Q: The target is a bacterial mRNA interferase: MLTLNHGEVWLANLNPGRGTEPGKTRPVLIVQSQALLDAGHPSTLVLPLTTKLIEDAEPLRLRLPAQDQLEQVSDVLVDQLRAVDNRRLIGQALATCDAEFMRRVYAALCEVMDVPNVA

The starting nanobody, numbered sequentially: EVQLLESGGGLVQPGGSLRLSCAASGRTDSIIIMAWFRQAPGKERELVSEILVNGFKDYADSVKGRFTISRDNSKNTLYLQMNSLKPEDTAVYYCNAESARGQRFNNYWGQGTLVTVSS

A model of the two together, with the target as the first chain:
């Protein structure tokens, strides 16, 4: 059974739907609640990562330093929230973001969605 | 680098069967996805089926129940068993592989093998 945790970075094959191009695999940050992950919900909410960095782009992007098996500095694409089928998550977690970084992710998501941050 | 070589195409009558093969060579240990695409004359290339390194398989709706993708990891060979073939399956079939090394992703293509379904 695949064990997924909130705040982990995984490789995901982002299916282009009925595309004419090969699937786009990239790291993604899991932002789905642990309760849904523990319940075995078949899809997972994620934010994609990119190594094509853009400075001063908060809240649309958050800079994630290289850590663990995530070997390159990346931007988390906060405005590209999406669900992925759990069967398209590949391998194992590359990294686990700490609580402080995840708080920044929550704040950025709330701002992008125009939702009051309840902290 | 990965090299892909398709074989098994040919002329077959409607309702017939063919088995396509794609031999992978080179740095095949980094392959995370293999896939079959097809392109009919005057049409865009389309995904037919894919198999992820974790064993997950997916199919285009038009071929579900008729085509079966499989991979022999010991021989680094991808297969497509095509049953109940129809004239609309006529196309050049291409093997595709995606490799991942760290956060570097590459796609490789074979030269294609022609499948013609005609009375």

A: All structures and binding changes here are computed predictions, not experimental observations.

Q: Take L52S/F56E/N96M. In the binder's CDR2, L52 touches target R88 and I90, and F56 target R87 and R88; CDR3's N96 grazes target P22. Is predicted binding stronger or weaker?

A: Weaker. M96 settles against target P22, but S52 loses steady contact and E56 keeps only target R87. Stripping hydrophobic cover from target R88 and I90 probably costs more than methionine adds.

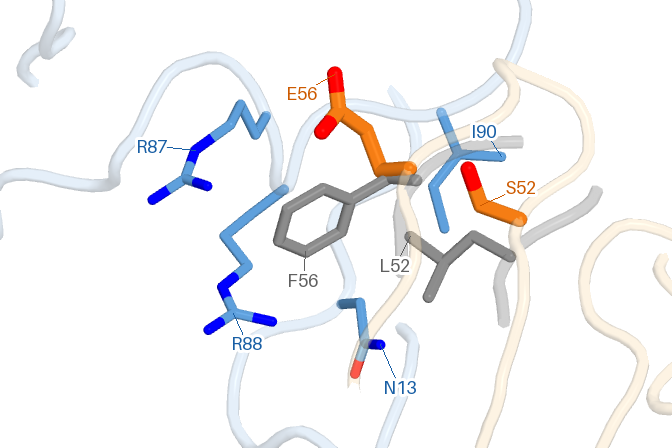
F56E and L52S near target R87, R88 and I90, with old side chains gray, new ones orange and target residues blue. Throughout, dashed lines are the polar contacts of just the one model drawn; the text goes by what most predictions agree on, which may be fewer bonds.

Q: In CDR3, E98 hydrogen-bonds to target T25, and F105 rests against target L11, T25 and R26. Rate E98Q/F105V for predicted binding.

A: Beneficial, most likely, so this becomes the incumbent. Q98 bonds to target T25 and the G23 backbone, while V105 retains target L11 and T25. Glutamine can donate hydrogen bonds where glutamate only accepts, which may help, though neither edit is isolated.

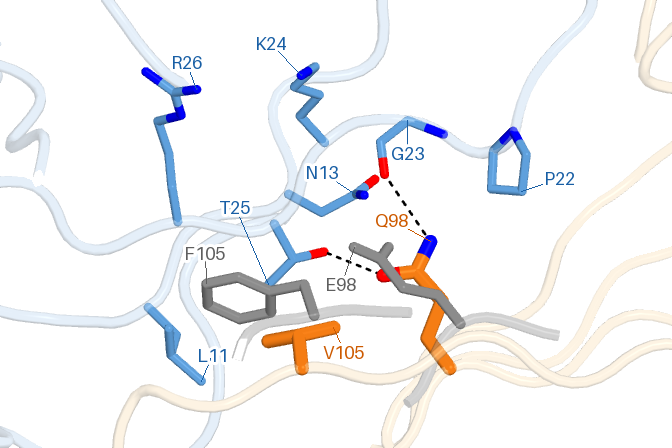
E98Q and F105V beside target L11, G23, T25 and R26.

Q: Binder E50 salt-bridges target R88, N54 bonds to the target R87 backbone, and F56 touches both arginines. With E50P/N54I/F56N, would predicted binding remain the same?

A: No, it would fall sharply. No reliable complex emerges, so the new contacts are unknown. Plausibly, too many partners for those arginines vanish together, and proline may distort the binder's strand.

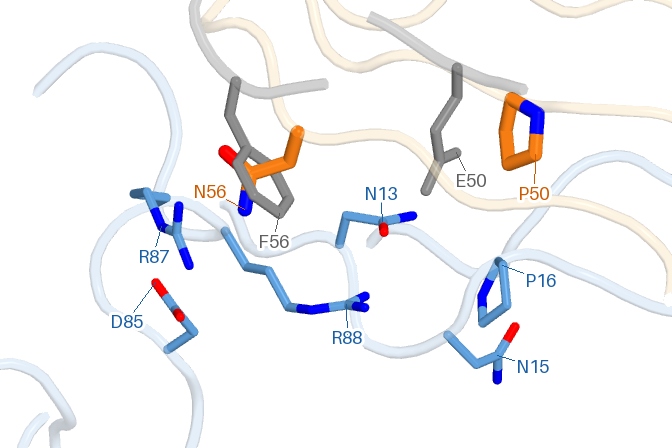
F56N and E50P near target R87 and R88.

Q: Binder L52 now touches only target R88, R104 salt-bridges target E71, and N106 has no steady partner. Does L52F/R104F/N106S improve predicted binding, or is it a liability?

A: It improves binding and is carried forward. F52 spans target N13, R88 and I90, F104 lies against target E71 and Q72, and S106 stays free. The broader aromatic surfaces may outweigh the lost salt bridge.

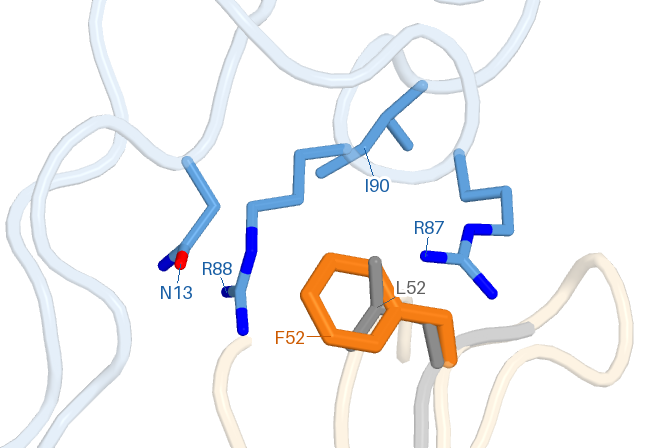
L52F among target N13, R87, R88 and I90.

Q: In CDR3, A100 grazes target L11, G102 grazes target L11 and L94, and V105 sits against target L11 and T25. How would A100S/G102N/V105H change predicted engagement?

A: It weakens engagement greatly. S100 changes little and N102 bonds to target E71 and Q72. H105 bonds to the target T25 backbone but leaves L11, and binder Q98 loses its bond to target G23. The new polar contacts apparently cannot replace those lost.

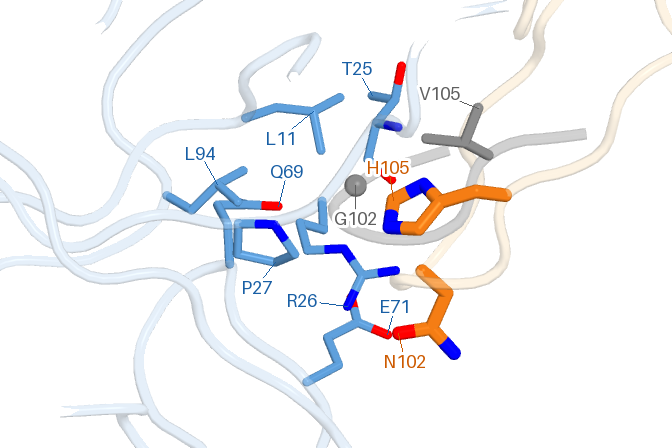
V105H and G102N near target L11, T25 and E71.

Q: Binder S30 has no steady partner, V53 skims target I90, and N107 touches target P22. Is S30L/V53E/N107E predicted to bind more strongly or more weakly?

A: Neither; about equal, so the incumbent stays. L30 remains free, E53 skims target I90 and G91, and E107 still touches target P22. Little changes at the interface, which fits the result.

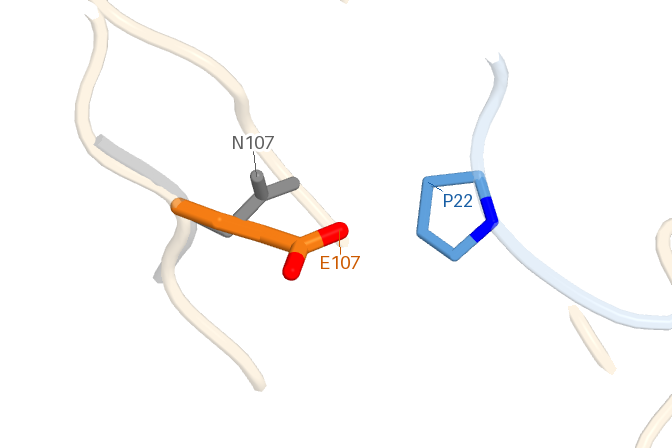
N107E beside target P22.

Q: Binder V53 skims target I90, N54 bonds to the target R87 backbone, and G102 grazes target L11 and L94. Rate V53E/N54S/G102R for predicted binding.

A: Beneficial, most likely, and it becomes the incumbent. E53 remains marginal and S54 loses the bond, but R102 hydrogen-bonds to target Q69 and salt-bridges target E71. That long, positive side chain is the likeliest contributor, although it is never tested alone.

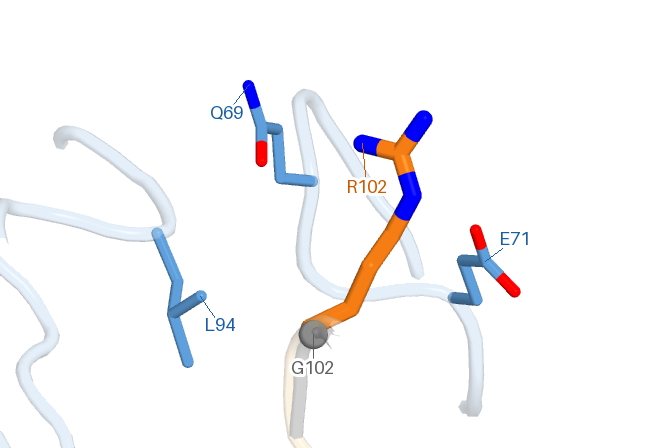
G102R near target Q69, E71 and L94.

Q: CDR1's I33 touches target N13, binder E53 skims target I90 and G91, and V105 meets target L11 and T25. If I33V/E53D/V105I were the only difference, would predicted binding hold steady?

A: No, it would decrease. I105 keeps the same partners, but V33 only brushes target N13 and I90, and D53 loses steady contact. The shorter side chains may simply reach less well.

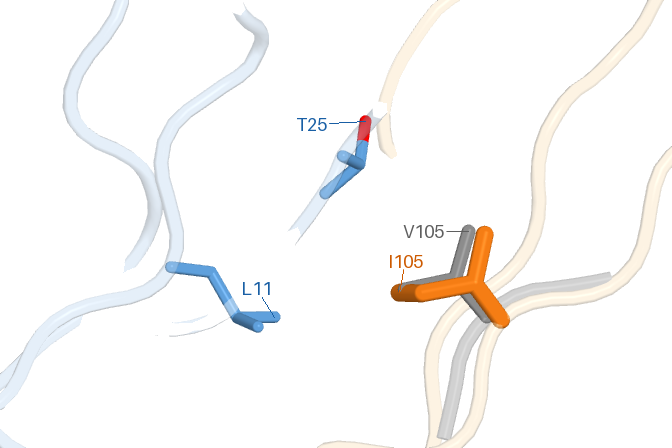
V105I against target L11 and T25.

Q: Binder F56 covers target R87 and R88, Q98 bonds to target G23 and T25, and Q103 touches target L70 and bonds to the E71 backbone. Is F56A/Q98Y/Q103E a predicted improvement or a liability?

A: A severe liability, with no dependable binding arrangement to inspect. Losing the ring, crowding the glutamine's site and placing an acid near target E71 could each contribute.

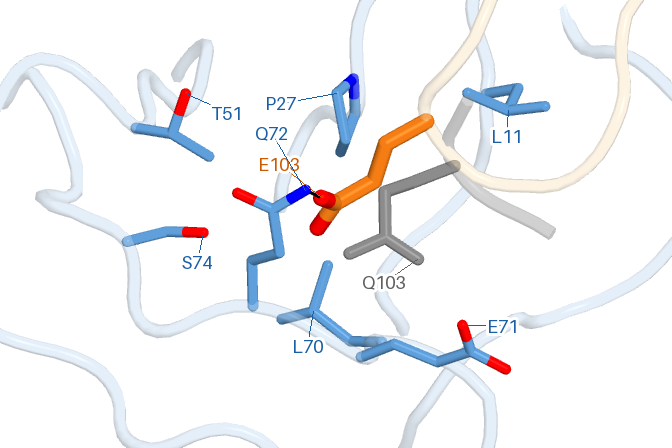
Q103E near target L70, E71 and Q72.

Q: Binder I32 touches target I90, F52 spans target N13, R88 and I90, and E53 skims target I90 and G91. How would I32L/F52Y/E53D change predicted engagement?

A: It weakens engagement greatly. L32 keeps its partner, and Y52 even adds hydrogen bonds to target N13 and R88. D53 loses contact, and framework L47 loses a backbone bond to target G19. Accommodating the hydroxyl might shift the binder, but the contacts hardly explain so large a drop.

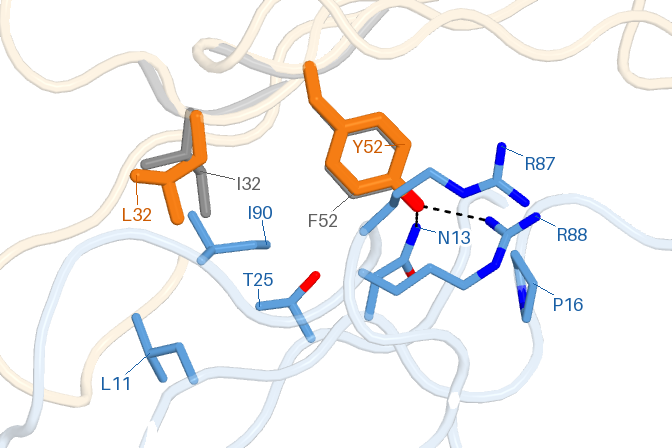
F52Y and I32L near target N13, R88 and I90.

Q: Binder F52 and F56 share target R88, with the former also on target N13 and I90, the latter on target R87. Is predicted binding stronger or weaker with F52A/F56Q?

A: Much weaker. A52 has no steady partner, Q56 holds only target R87, with a hydrogen bond, and binder E50 loses its salt bridge to target R88. The rings may both cover that arginine and position it for charge pairing.

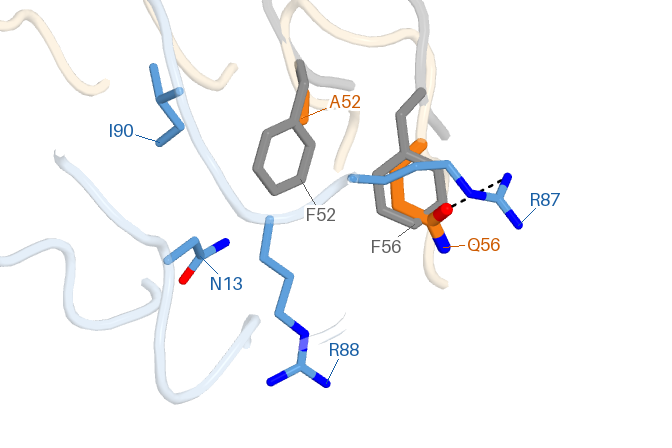
F56Q and F52A near target N13, R87, R88 and I90.

Q: Binder I33 touches target N13, F52 spans target N13, R88 and I90, and F104 lies against target E71 and Q72. Rate I33T/F52I/F104W for predicted binding.

A: Very harmful, most likely. T33 scarcely reaches target N13, I52 keeps the ring's partners, and W104 hydrogen-bonds to target E71 while touching Q72. A poorer hydrophobic fit is plausible, though the contacts alone don't account for the size of the loss.

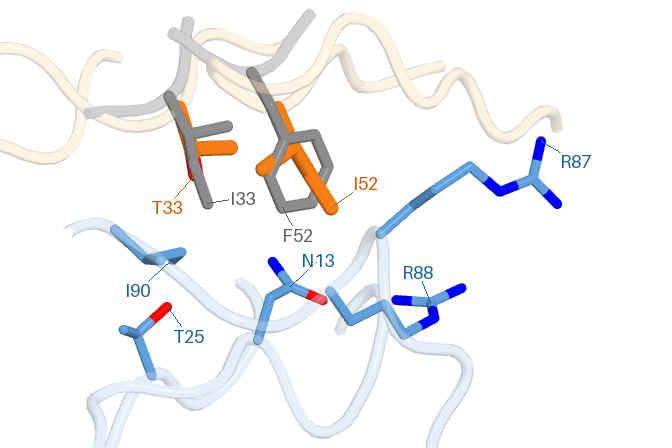
F52I and I33T near target N13, R88 and I90.

Q: Binder F52 meets target N13, R88 and I90, R102 bonds to target Q69 and E71, and Q103 touches target L70 and E71. With F52Y/R102Y/Q103H, would predicted binding remain the same?

A: No, it would drop steeply. Y52 adds a bond to target N13, and H103 keeps the old contacts and adds target Q72. Y102 still touches target Q69 and E71, but without the hydrogen bond or salt bridge. Losing that charge pair probably matters, and tyrosine at 52 again accompanies a large loss.

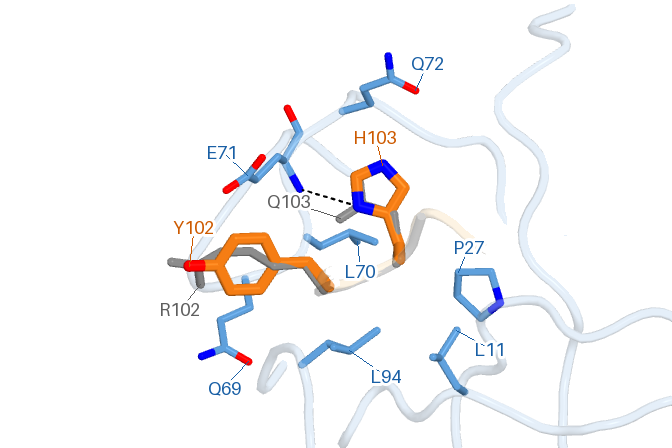
Q103H and R102Y near target Q69, L70, E71 and Q72.

Q: Binder R102 salt-bridges target E71, Q103 bonds to that residue's backbone, and N107 touches target P22. Does R102Y/Q103F/N107V improve predicted binding, or is it a liability?

A: It's a liability. Y102 bonds to target Q69 and reaches L94, F103 nestles among target P27, L49, T51, L70 and S74, and V107 only brushes target P22. The extra packing seemingly cannot repay the lost polar hold on target E71.

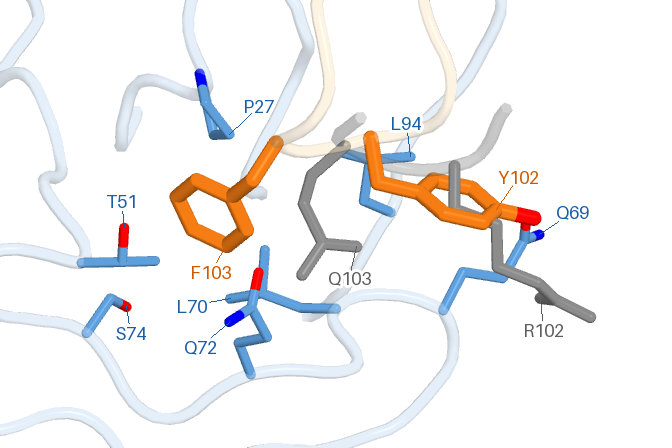
Q103F and R102Y among target P27, T51, Q69, L70 and L94.

Q: Binder E50 and D58 both salt-bridge target R88. How would E50D/D58I change predicted engagement?

A: It weakens engagement. D50 has no steady partner, I58 only grazes target R88, and binder F56 slips off that arginine too. Aspartate keeps the charge at 50 but is probably too short, while isoleucine cannot pair with a charge at all.

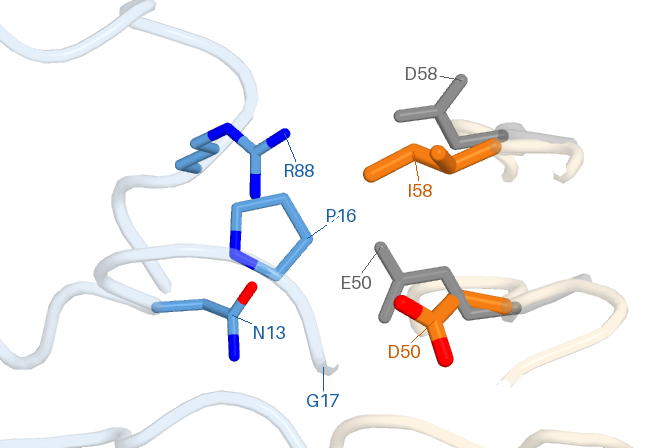
E50D and D58I near target P16 and R88.

Q: Binder I32 touches target I90, F52 spans target N13, R88 and I90, and D58 salt-bridges target R88. Is predicted binding stronger or weaker with I32F/F52L/D58N?

A: Much weaker. F32 adds target T25, but L52 retains only target R88, and neutral N58 merely brushes target P16 and R88. Giving up both ring coverage and a salt bridge around that arginine is the likely cost.

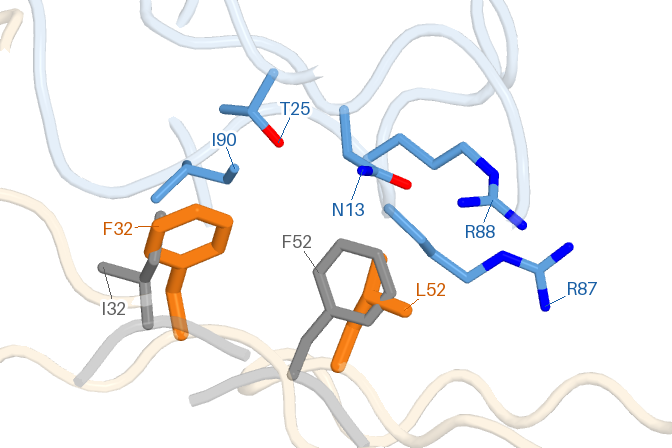
F52L and I32F near target N13, T25, R88 and I90.

Q: Binder F52 covers target N13, R88 and I90, F56 covers target R87 and R88, and F104 covers target E71 and Q72. Rate F52S/F56L/F104E for predicted binding.

A: Very harmful, most likely. L56 keeps both arginines, but S52 just grazes target R87, and binder E50 again loses its bridge to target R88. E104 bonds to target Q72, yet may be repelled by E71. As with alanine, a small residue at 52 seems to leave target R88 unsupported.

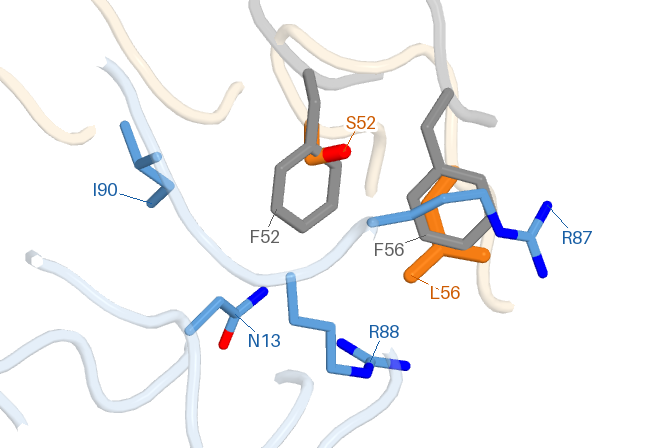
F52S and F56L near target N13, R87, R88 and I90.

Q: Binder F56 rests on target R87 and R88, Q98 bonds to target G23 and T25, and F104 touches target E71 and Q72. Would F56I/Q98L/F104H leave predicted binding unchanged?

A: No, it would decrease greatly, and the binder cannot be placed with confidence. Leucine cannot make glutamine's side-chain hydrogen bonds, which may matter, but both phenylalanines change too, so the cause is unresolved.

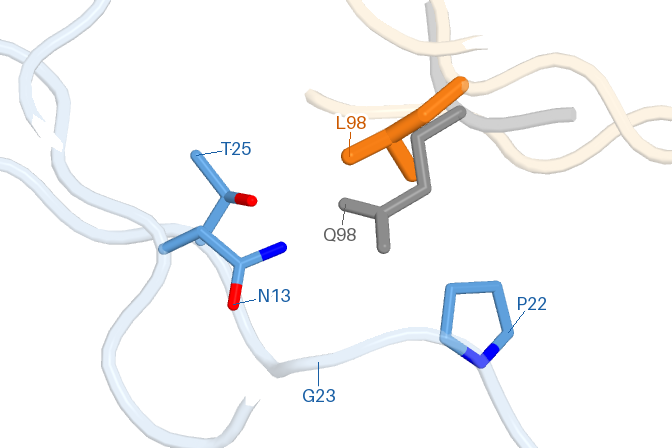
Q98L near target P22, G23 and T25.

Q: Binder I33 touches target N13, F52 spans target N13, R88 and I90, and N107 touches target P22. Is I33V/F52I/N107V a predicted improvement or a liability?

A: A liability. V33 and I52 keep their partners, while V107 only skims target P22. Smaller, branched side chains may fill these sites less snugly, though the contacts change too little to say.

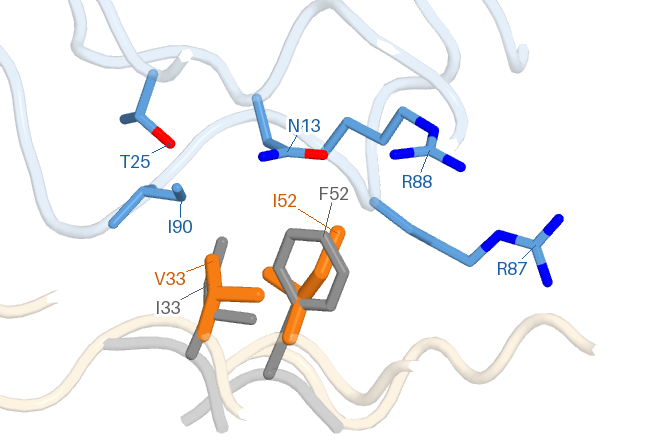
F52I and I33V near target N13, R88 and I90.

Q: Which design is best overall?

A: The incumbent, carrying L52F/V53E/N54S/E98Q/G102R/R104F/F105V/N106S, is predicted to bind far better than the start, with a confidently modelled interface.

Its sequence is: EVQLLESGGGLVQPGGSLRLSCAASGRTDSIIIMAWFRQAPGKERELVSEIFESGFKDYADSVKGRFTISRDNSKNTLYLQMNSLKPEDTAVYYCNAQSARRQFVSNYWGQGTLVTVSS

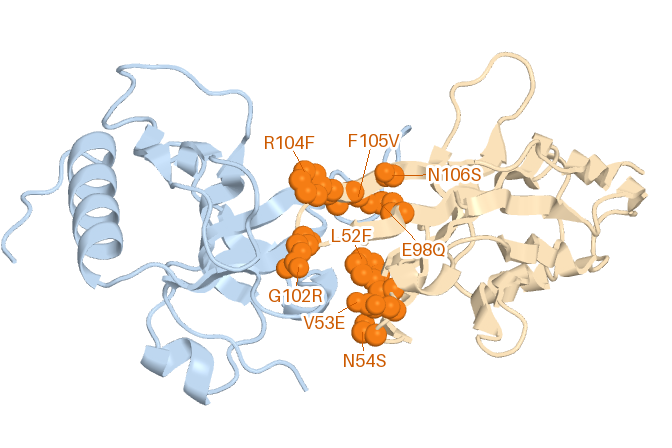
The whole final complex, with the target pale blue, the binder pale orange and side chains that differ from the start as orange spheres.

Q: What does this target want from a binder?

A: The predictions favor surrounding target R88 with acids and rings: binder E50 and D58 for salt bridges, F52 extending to target N13 and I90, and F56 extending to target R87. Binder I32 and I33 add hydrophobic contact alongside.

In CDR3, they favor glutamine at 98 to bond with target G23 and T25, and a compact hydrophobe such as valine at 105 against target L11. Around target Q69 to Q72, they favor arginine at 102 to pair with E71, glutamine at 103 for a backbone bond and phenylalanine at 104 for packing. Framework residues F37, R45, L47, D61 and W109, never edited, hold the target's loop from G17 to P22.

They disfavor replacing the phenylalanines, even with tyrosine at 52, shortening or neutralizing the acids at 50 and 58, shrinking I33, and putting acids near target E71. Extra hydrogen bonds do not reliably offset lost packing or charge pairing. Because every variant combines edits, each single-position preference remains an inference.